# Helical recognition of ribosomal protein bS20

The target was small ribosomal subunit protein bS20 from Planctomycetota, and the starting design was a 94-residue minibinder. All structures and binding effects described here were computed, and none was measured.

Target sequence: MSKEPPVPNTESAKKRVRQNVKRNALNNWRKRQVKDQVKAFLTAVHDRDVKGAEAAFSKTVAVLDKVASTSTLHKNTVSRRKSRLHKRLKALQGAGAGATK

Starting design: PMSFEEFKARLVALMQRALPLMGEDEEIENAIRRVEALGADDAAALEFMIETMEDLLDKLDEMEDEDDPEKRAEVKALEREADELISEIEERLQ

Folding the sequences together gives this model.
């Protein structure tokens, strides 16, 4: 039994192009979900809504983890973004402990 | 303290340095135009700058397997500088 060289024909190339377009669209949609959720979190932070920011943070982490499980985002990306968001939440929690204006 | 226009200039410079590493990248070119068009020094603009740098970092993360040592060094330098810039913008937002 011989091993045939992997020389894709025109139909295989067309299929790969269609699959890449679909995969890119799904990845862009997933990245937009992350962006929307990050924006919701940051809005709550700017409104100094500590409870709202805490809820949005949990939701944003869940979206990041879900997107990470699909390999849409690199592992380093997910870790870095979580760390940055947590830093923003902690700063709000510290500032909001005794002051509103 | 760094001015709003200084933030814009540093973002654009970082993105321009990244372009040769990534070839023709329409997303980066569009991001440069959008950053250059920012006019108002407000929280929304600063958040847009942070997100633009996060998107650049996402792309740089995808280059972790780069074999060319000069390219690897530049990727790492860009990552450090983007992280630093994000931190500086975040301090202004606080």
């Amino acid at each position: 039994m011989s091993k045939e060289p992997p020389v894709p024909n025109t139909e295989s190339a067309k299929k790969r192009v269609r699959q890449n377009v679909k995969r890119n669209a799904l990845n862009n949609w997933r990245k937009r979900q992350v962006k929307d959720q990050v924006k919701a979190f940051l809005t709550a932070v700017h409104d100094r809504d500590v409870k709202g920011a805490e809820a949005a943070f949990s939701k944003t982490v869940a979206v990041l983890d879900k997107v990470a499980s699909t390999s849409t985002l690199h592992k380093n990306t997910v870790s870095r973004r979580k760390s940055r968001l947590h830093k923003r939440l902690k700063a709000l929690q510290g500032a909001g402990a005794g002051a509103t204006k | 303290p760094m001015s709003f226009e200084e933030f814009k200039a540093r973002l654009v410079a970082l993105m321009q340095r990244a372009l040769p590493l990534m070839g023709e990248d329409e997303e980066i070119e569009n991001a440069i135009r959008r950053v250059e068009a920012l006019g108002a020094d407000d929280a929304a603009a600063l958040e847009f700058m942070i997100e633009t740098m996060e998107d650049l970092l996402d792309k740089l993360d995808e280059m972790e397997d780069e074999d060319d040592p000069e390219k690897r060094a530049e990727v790492k330098a860009l990552e450090r500088e983007a992280d630093e810039l994000i931190s500086e913008i975040e301090e202004r937002l606080q």

The binder laid its third and fourth helices against a largely helical, positively charged surface. On helix 3, Glu51, Glu54, Asp55, Asp58 and Asp61 formed salt bridges among the target's Lys35, Arg80 and Arg81, while Glu47 reached target His46 and Arg88, and Glu64 met target His74. On helix 4, Asp83, Ile86 and Glu90 gathered around target Arg84.

## 1. A43L + I86E + S87D + L93V

This variant ranked better than the start and became the working design. Glu86 kept the isoleucine's packing against target Arg84 and added a salt bridge, while Asp87 paired with target Arg84 and Lys87, which serine had only grazed. Leu43 and Val93 both settled against target His46. Added charge complementarity and closer packing were both plausible contributors, but neither was tested alone.

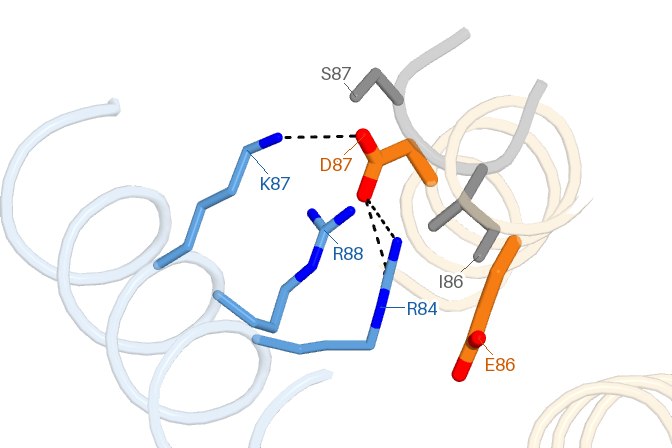
S87D and I86E near target Arg84, Lys87 and Arg88, with old side chains in gray, new ones in orange and target residues in blue. Dashes in these pictures mark polar contacts in a single prediction; the text follows the consensus of the predictions, so the two can differ.

## 2. L43I + E51D + D87E

Computed binding went down sharply. Ile43 still lay against target His46. The shorter Asp51 retained the salt bridge to target Lys35 but lost its packing there, and the longer Glu87 paired with target Lys87 but no longer with Arg84. Charge was unchanged, suggesting that side-chain length or shape mattered at one or more of these positions.

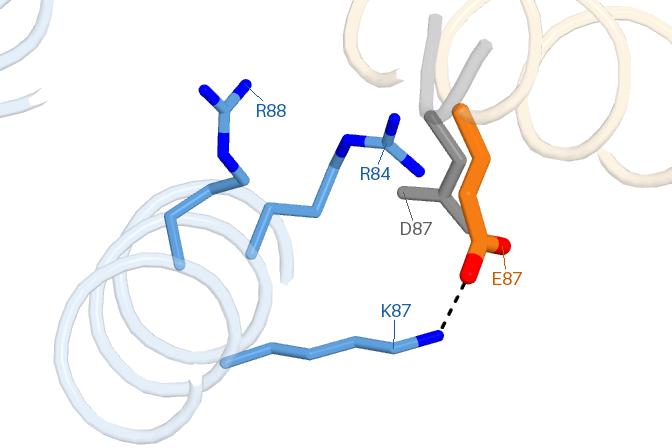
D87E beside target Arg84, Lys87 and Arg88.

## 3. L57Q

The variant scored below the working design. On helix 3, Leu57 had no steady contact in that design, whereas glutamine rested against target Arg80. Elsewhere, binder Glu51 lost its salt bridge to target Lys35, though the contacts gave no clear reason for that distant change.

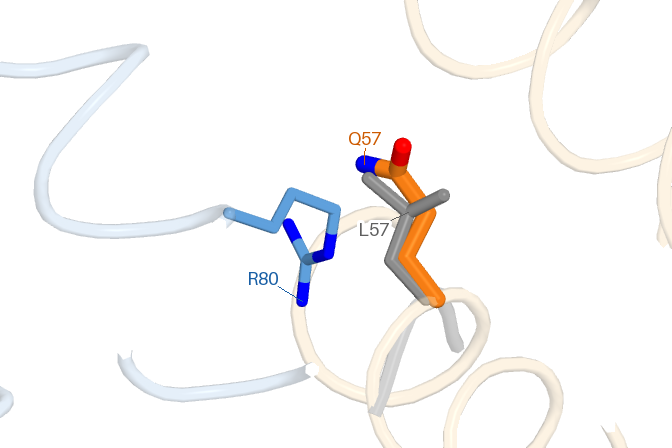
L57Q with target Arg80.

## 4. E64Q

This variant was expected to be a weaker binder. Glu64, on helix 3, had hydrogen-bonded to target Asn76, but glutamine only brushed Asn76 and His74. The two side chains are similar in size, so the carboxylate probably helped as a stronger hydrogen-bond acceptor or through attraction to the basic surface.

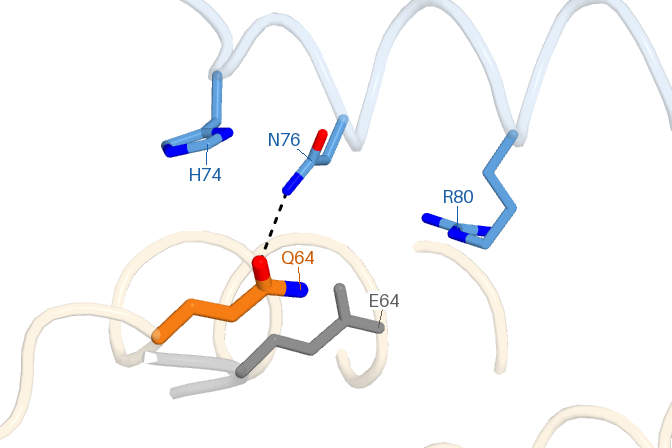
E64Q among target His74, Asn76 and Arg80.

## 5. E47A + E51W + E54R + V93L

The combination ranked far worse, and no reliable binding arrangement emerged. In the working design, Glu47 had hydrogen-bonded to target Thr43, Glu51 and Glu54 had paired with target Lys35 and Arg81, and Val93 had touched target His46. Arginine at 54 could have repelled Arg81, but the other mutations made blame impossible to assign.

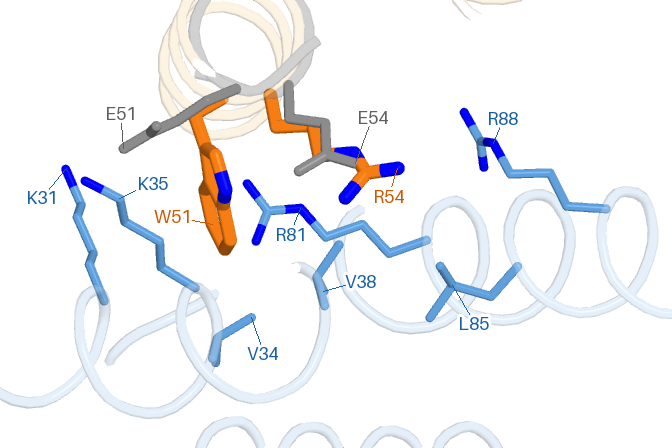
E54R and E51W with nearby target residues, including Lys35, Val38 and Arg81.

## 6. E51L

Computed binding went up, and this variant became the working design. Glu51, on helix 3, had packed against target Lys35 and formed a salt bridge with it. Leucine gave up the charge pair and lay across target Lys35, Val38 and Lys39. Lysine has a long hydrocarbon stem, so these residues apparently offered a nonpolar patch within a charged surface.

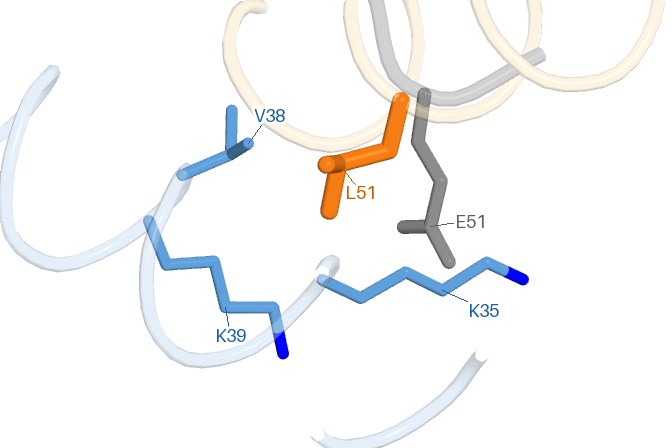
E51L against target Lys35, Val38 and Lys39.

## 7. I50L + D58T + D61S + Q94Y

This set scored far below the working design and could not be placed on the target with confidence. Asp58 and Asp61 had both contacted target Thr77 and Arg80, with Asp58 also reaching Arg81. Removing their charges was a likely cost, although Ile50 on target Leu42 and the terminal Gln94 on target Val45 were replaced too.

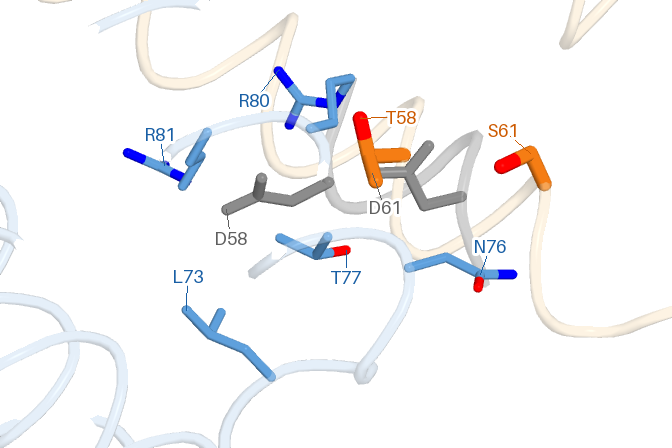
D58T and D61S, overlaid on the earlier design's pose, near target Thr77, Arg80 and Arg81.

## 8. E47R + E54K + D61S + E86Y

The variant was expected to be a much weaker binder, and its position on the target was uncertain. Every mutation removed an acid: Glu47 from target Leu42 and Thr43, Glu54 from Arg80 and Arg81, Asp61 from Thr77 and Arg80, and Glu86 from Arg84. With the positive charges introduced at 47 and 54, this probably eroded the overall electrostatic match.

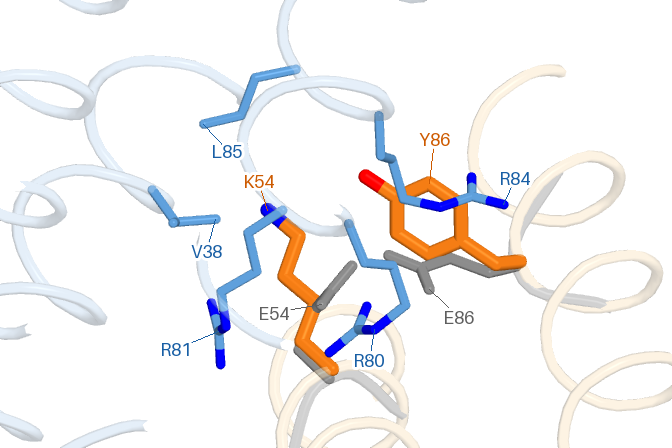
E54K and E86Y, superposed on the earlier design's pose, near target Arg80, Arg81 and Arg84.

## 9. L57Q

Made this time in the design carrying Leu51, the mutation ranked about the same and was not kept. Both leucine and glutamine lay against target Arg80, and binder Gln94 gained a backbone hydrogen bond with target Arg48. The salt bridge from position 51, lost in variant 3, was already absent, which might explain the different outcome.

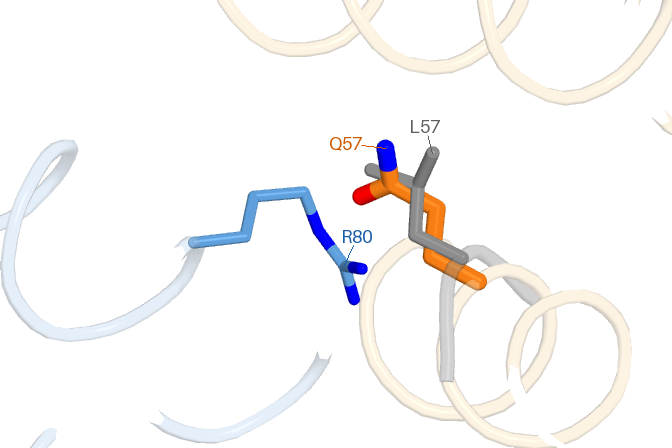
L57Q next to target Arg80.

## 10. L51Y + L57F + D87G

Computed binding fell steeply, leaving no dependable model of the complex. Aromatic rings replaced the leucines that had rested on the target's Lys35 patch and Arg80. Glycine removed Asp87's salt bridges to target Arg84, Lys87 and Arg88 and may have loosened helix 4. Crowding, lost charge or flexibility could each have been responsible.

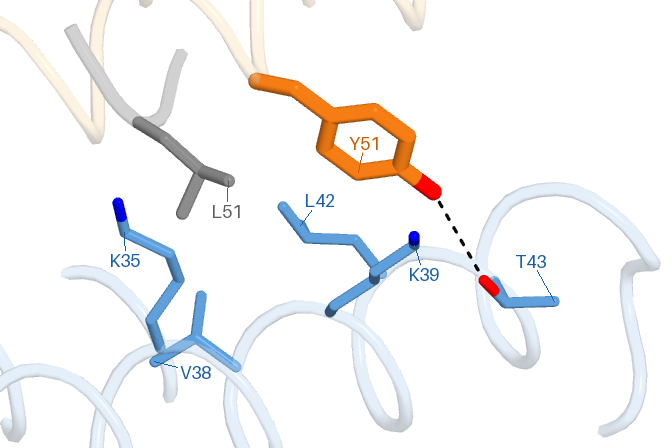
L51Y with target Lys35, Val38, Lys39, Leu42 and Thr43.

## 11. L51I

Isoleucine scored level with leucine, which stayed in the working design. It packed only against target Lys35, and binder Asp87 lost its salt bridge to target Arg88. The tie suggested that an aliphatic side chain of this size mattered more than covering the whole patch.

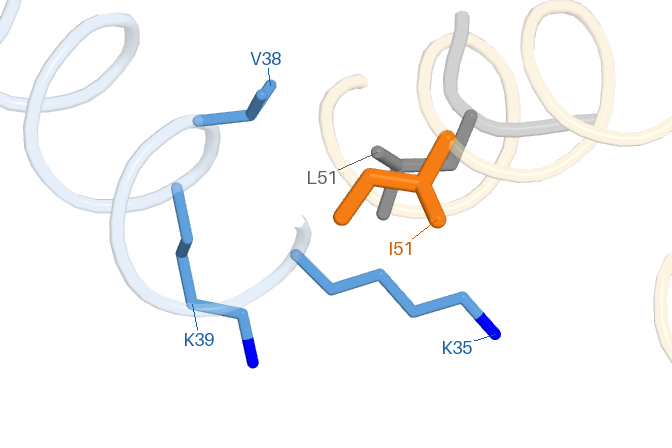
L51I beside target Lys35, Val38 and Lys39.

## 12. E47M + L57M + D58A + E62H

Computed binding was essentially unchanged, and the mutations were not carried forward. Met47 lost the hydrogen bond to target Thr43 but packed against Leu42 and Lys39, while Met57 stayed on target Arg80. Ala58 surrendered the salt bridges to target Arg80 and Arg81, and His62 came to rest on target His74, as did binder Asp61. New packing may have offset lost polar contacts; in this combination, the acids at 47 and 58 were dispensable.

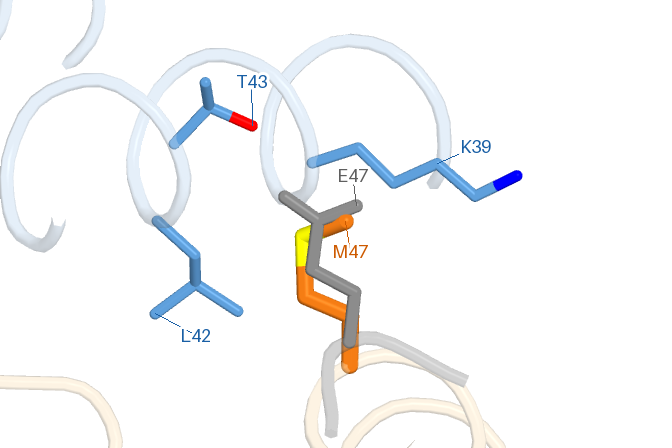
E47M near target Lys39, Leu42 and Thr43.

## 13. L51G

This variant ranked far worse. Glycine made no lasting contact where leucine had covered target Lys35, Val38 and Lys39, and may also have destabilized helix 3. Binder Asp87 lost its bridge to target Arg88, but that had also happened with isoleucine at no evident cost, making the missing side chain the likelier cause.

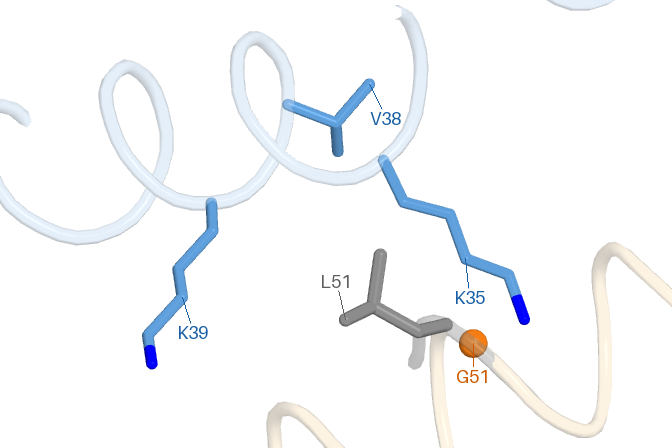
L51G facing target Lys35, Val38 and Lys39.

## 14. E47G + I50F + E90V + E91K

These mutations scored well below the working design. Phe50 extended from target Leu42 to Val38 and Arg88, but Gly47 lost the hydrogen bond to target Thr43 and scarcely reached Leu42. Val90 kept its packing on target Arg88 without the salt bridges to Arg84 and Arg88, and Lys91 lost contact with Arg88. The broader aromatic contact apparently could not make up for the accompanying losses.

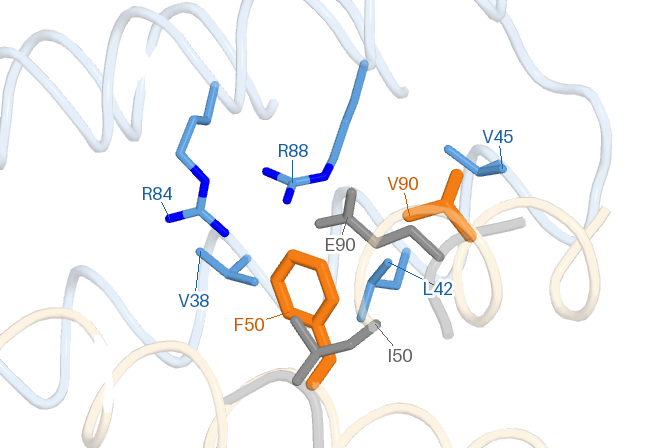
E90V and I50F among target Val38, Leu42, Val45, Arg84 and Arg88.

## 15. L43A + E47F + E91Y

A much weaker binder was predicted. Ala43 hardly reached target His46, Phe47 spread over target Leu42, Thr43 and His46, and Tyr91 lost the glutamate's bridge to target Arg88. The binder shifted, taking Ile50 off target Leu42 and Leu51 off target Lys35 and Val38. Disturbing that packing plausibly outweighed the new contacts.

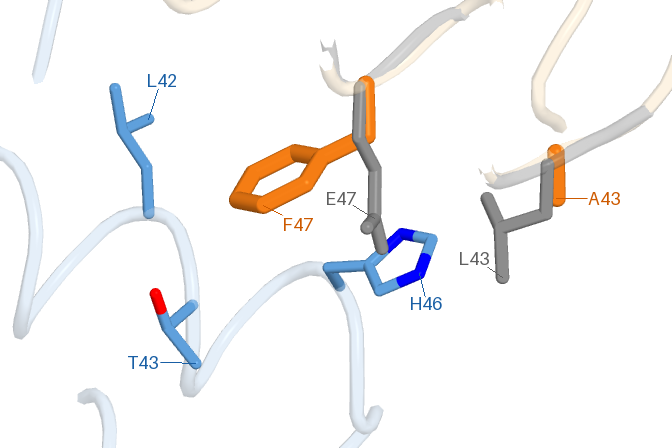
E47F and L43A near target Leu42, Thr43 and His46, with the old binder overlaid on the new pose.

## 16. Q16R + E79K + A82I

The variant scored above the working design and replaced it. Position 16 on helix 1 and positions 79 and 82 on helix 4 had no steady target contact before or after, so the contacts did not explain the gain. An effect on the binder's own fold was possible.

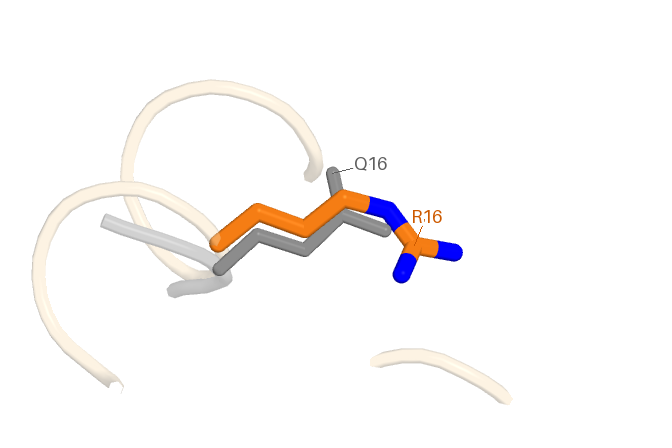
Q16R, with no target residue close enough to be drawn.

## What the target wants from a binder

The best design was variant 16, which ranked far better than the start and had a confidently predicted interface. It carried Q16R + A43L + E51L + E79K + A82I + I86E + S87D + L93V.

Final design: PMSFEEFKARLVALMRRALPLMGEDEEIENAIRRVEALGADDLAALEFMILTMEDLLDKLDEMEDEDDPEKRAEVKALKREIDELEDEIEERVQ

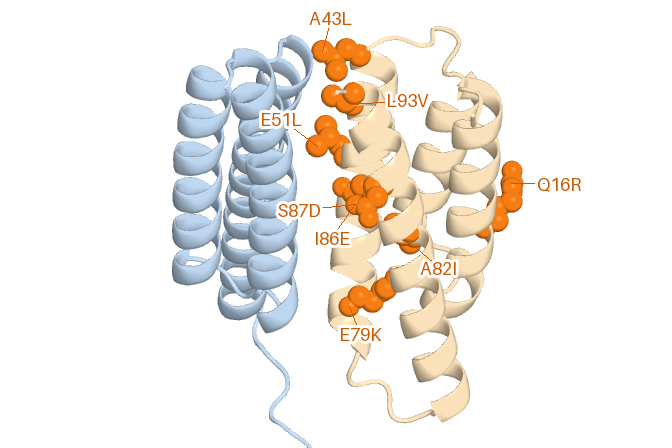
The final complex, with the target in pale blue, the binder in pale orange and side chains that differ from the start as orange spheres.

The predictions favored acids facing the target's arginine-rich surface: Glu54, Asp58 and Asp61 around Arg80 and Arg81, and Asp83, Glu86, Asp87 and Glu90 around Arg84. These were changed only in combinations, and Asp58 could be replaced in one of them. At binder position 64, facing target Asn76, glutamate was preferred to glutamine.

Beside these charges, the predictions favored aliphatic packing. The clearest case was leucine or isoleucine at binder position 51, against target Lys35. Ile50 on target Leu42, and Leu43 and Val93 on target His46, extended the nonpolar contact, though their separate contributions were untested. Position 57, by target Arg80, tolerated glutamine once Leu51 was present.

The predictions argued against glycine at 51 and, less directly, against combinations that turned interface acids into bases or put large aromatic rings at 47, 50 or 51.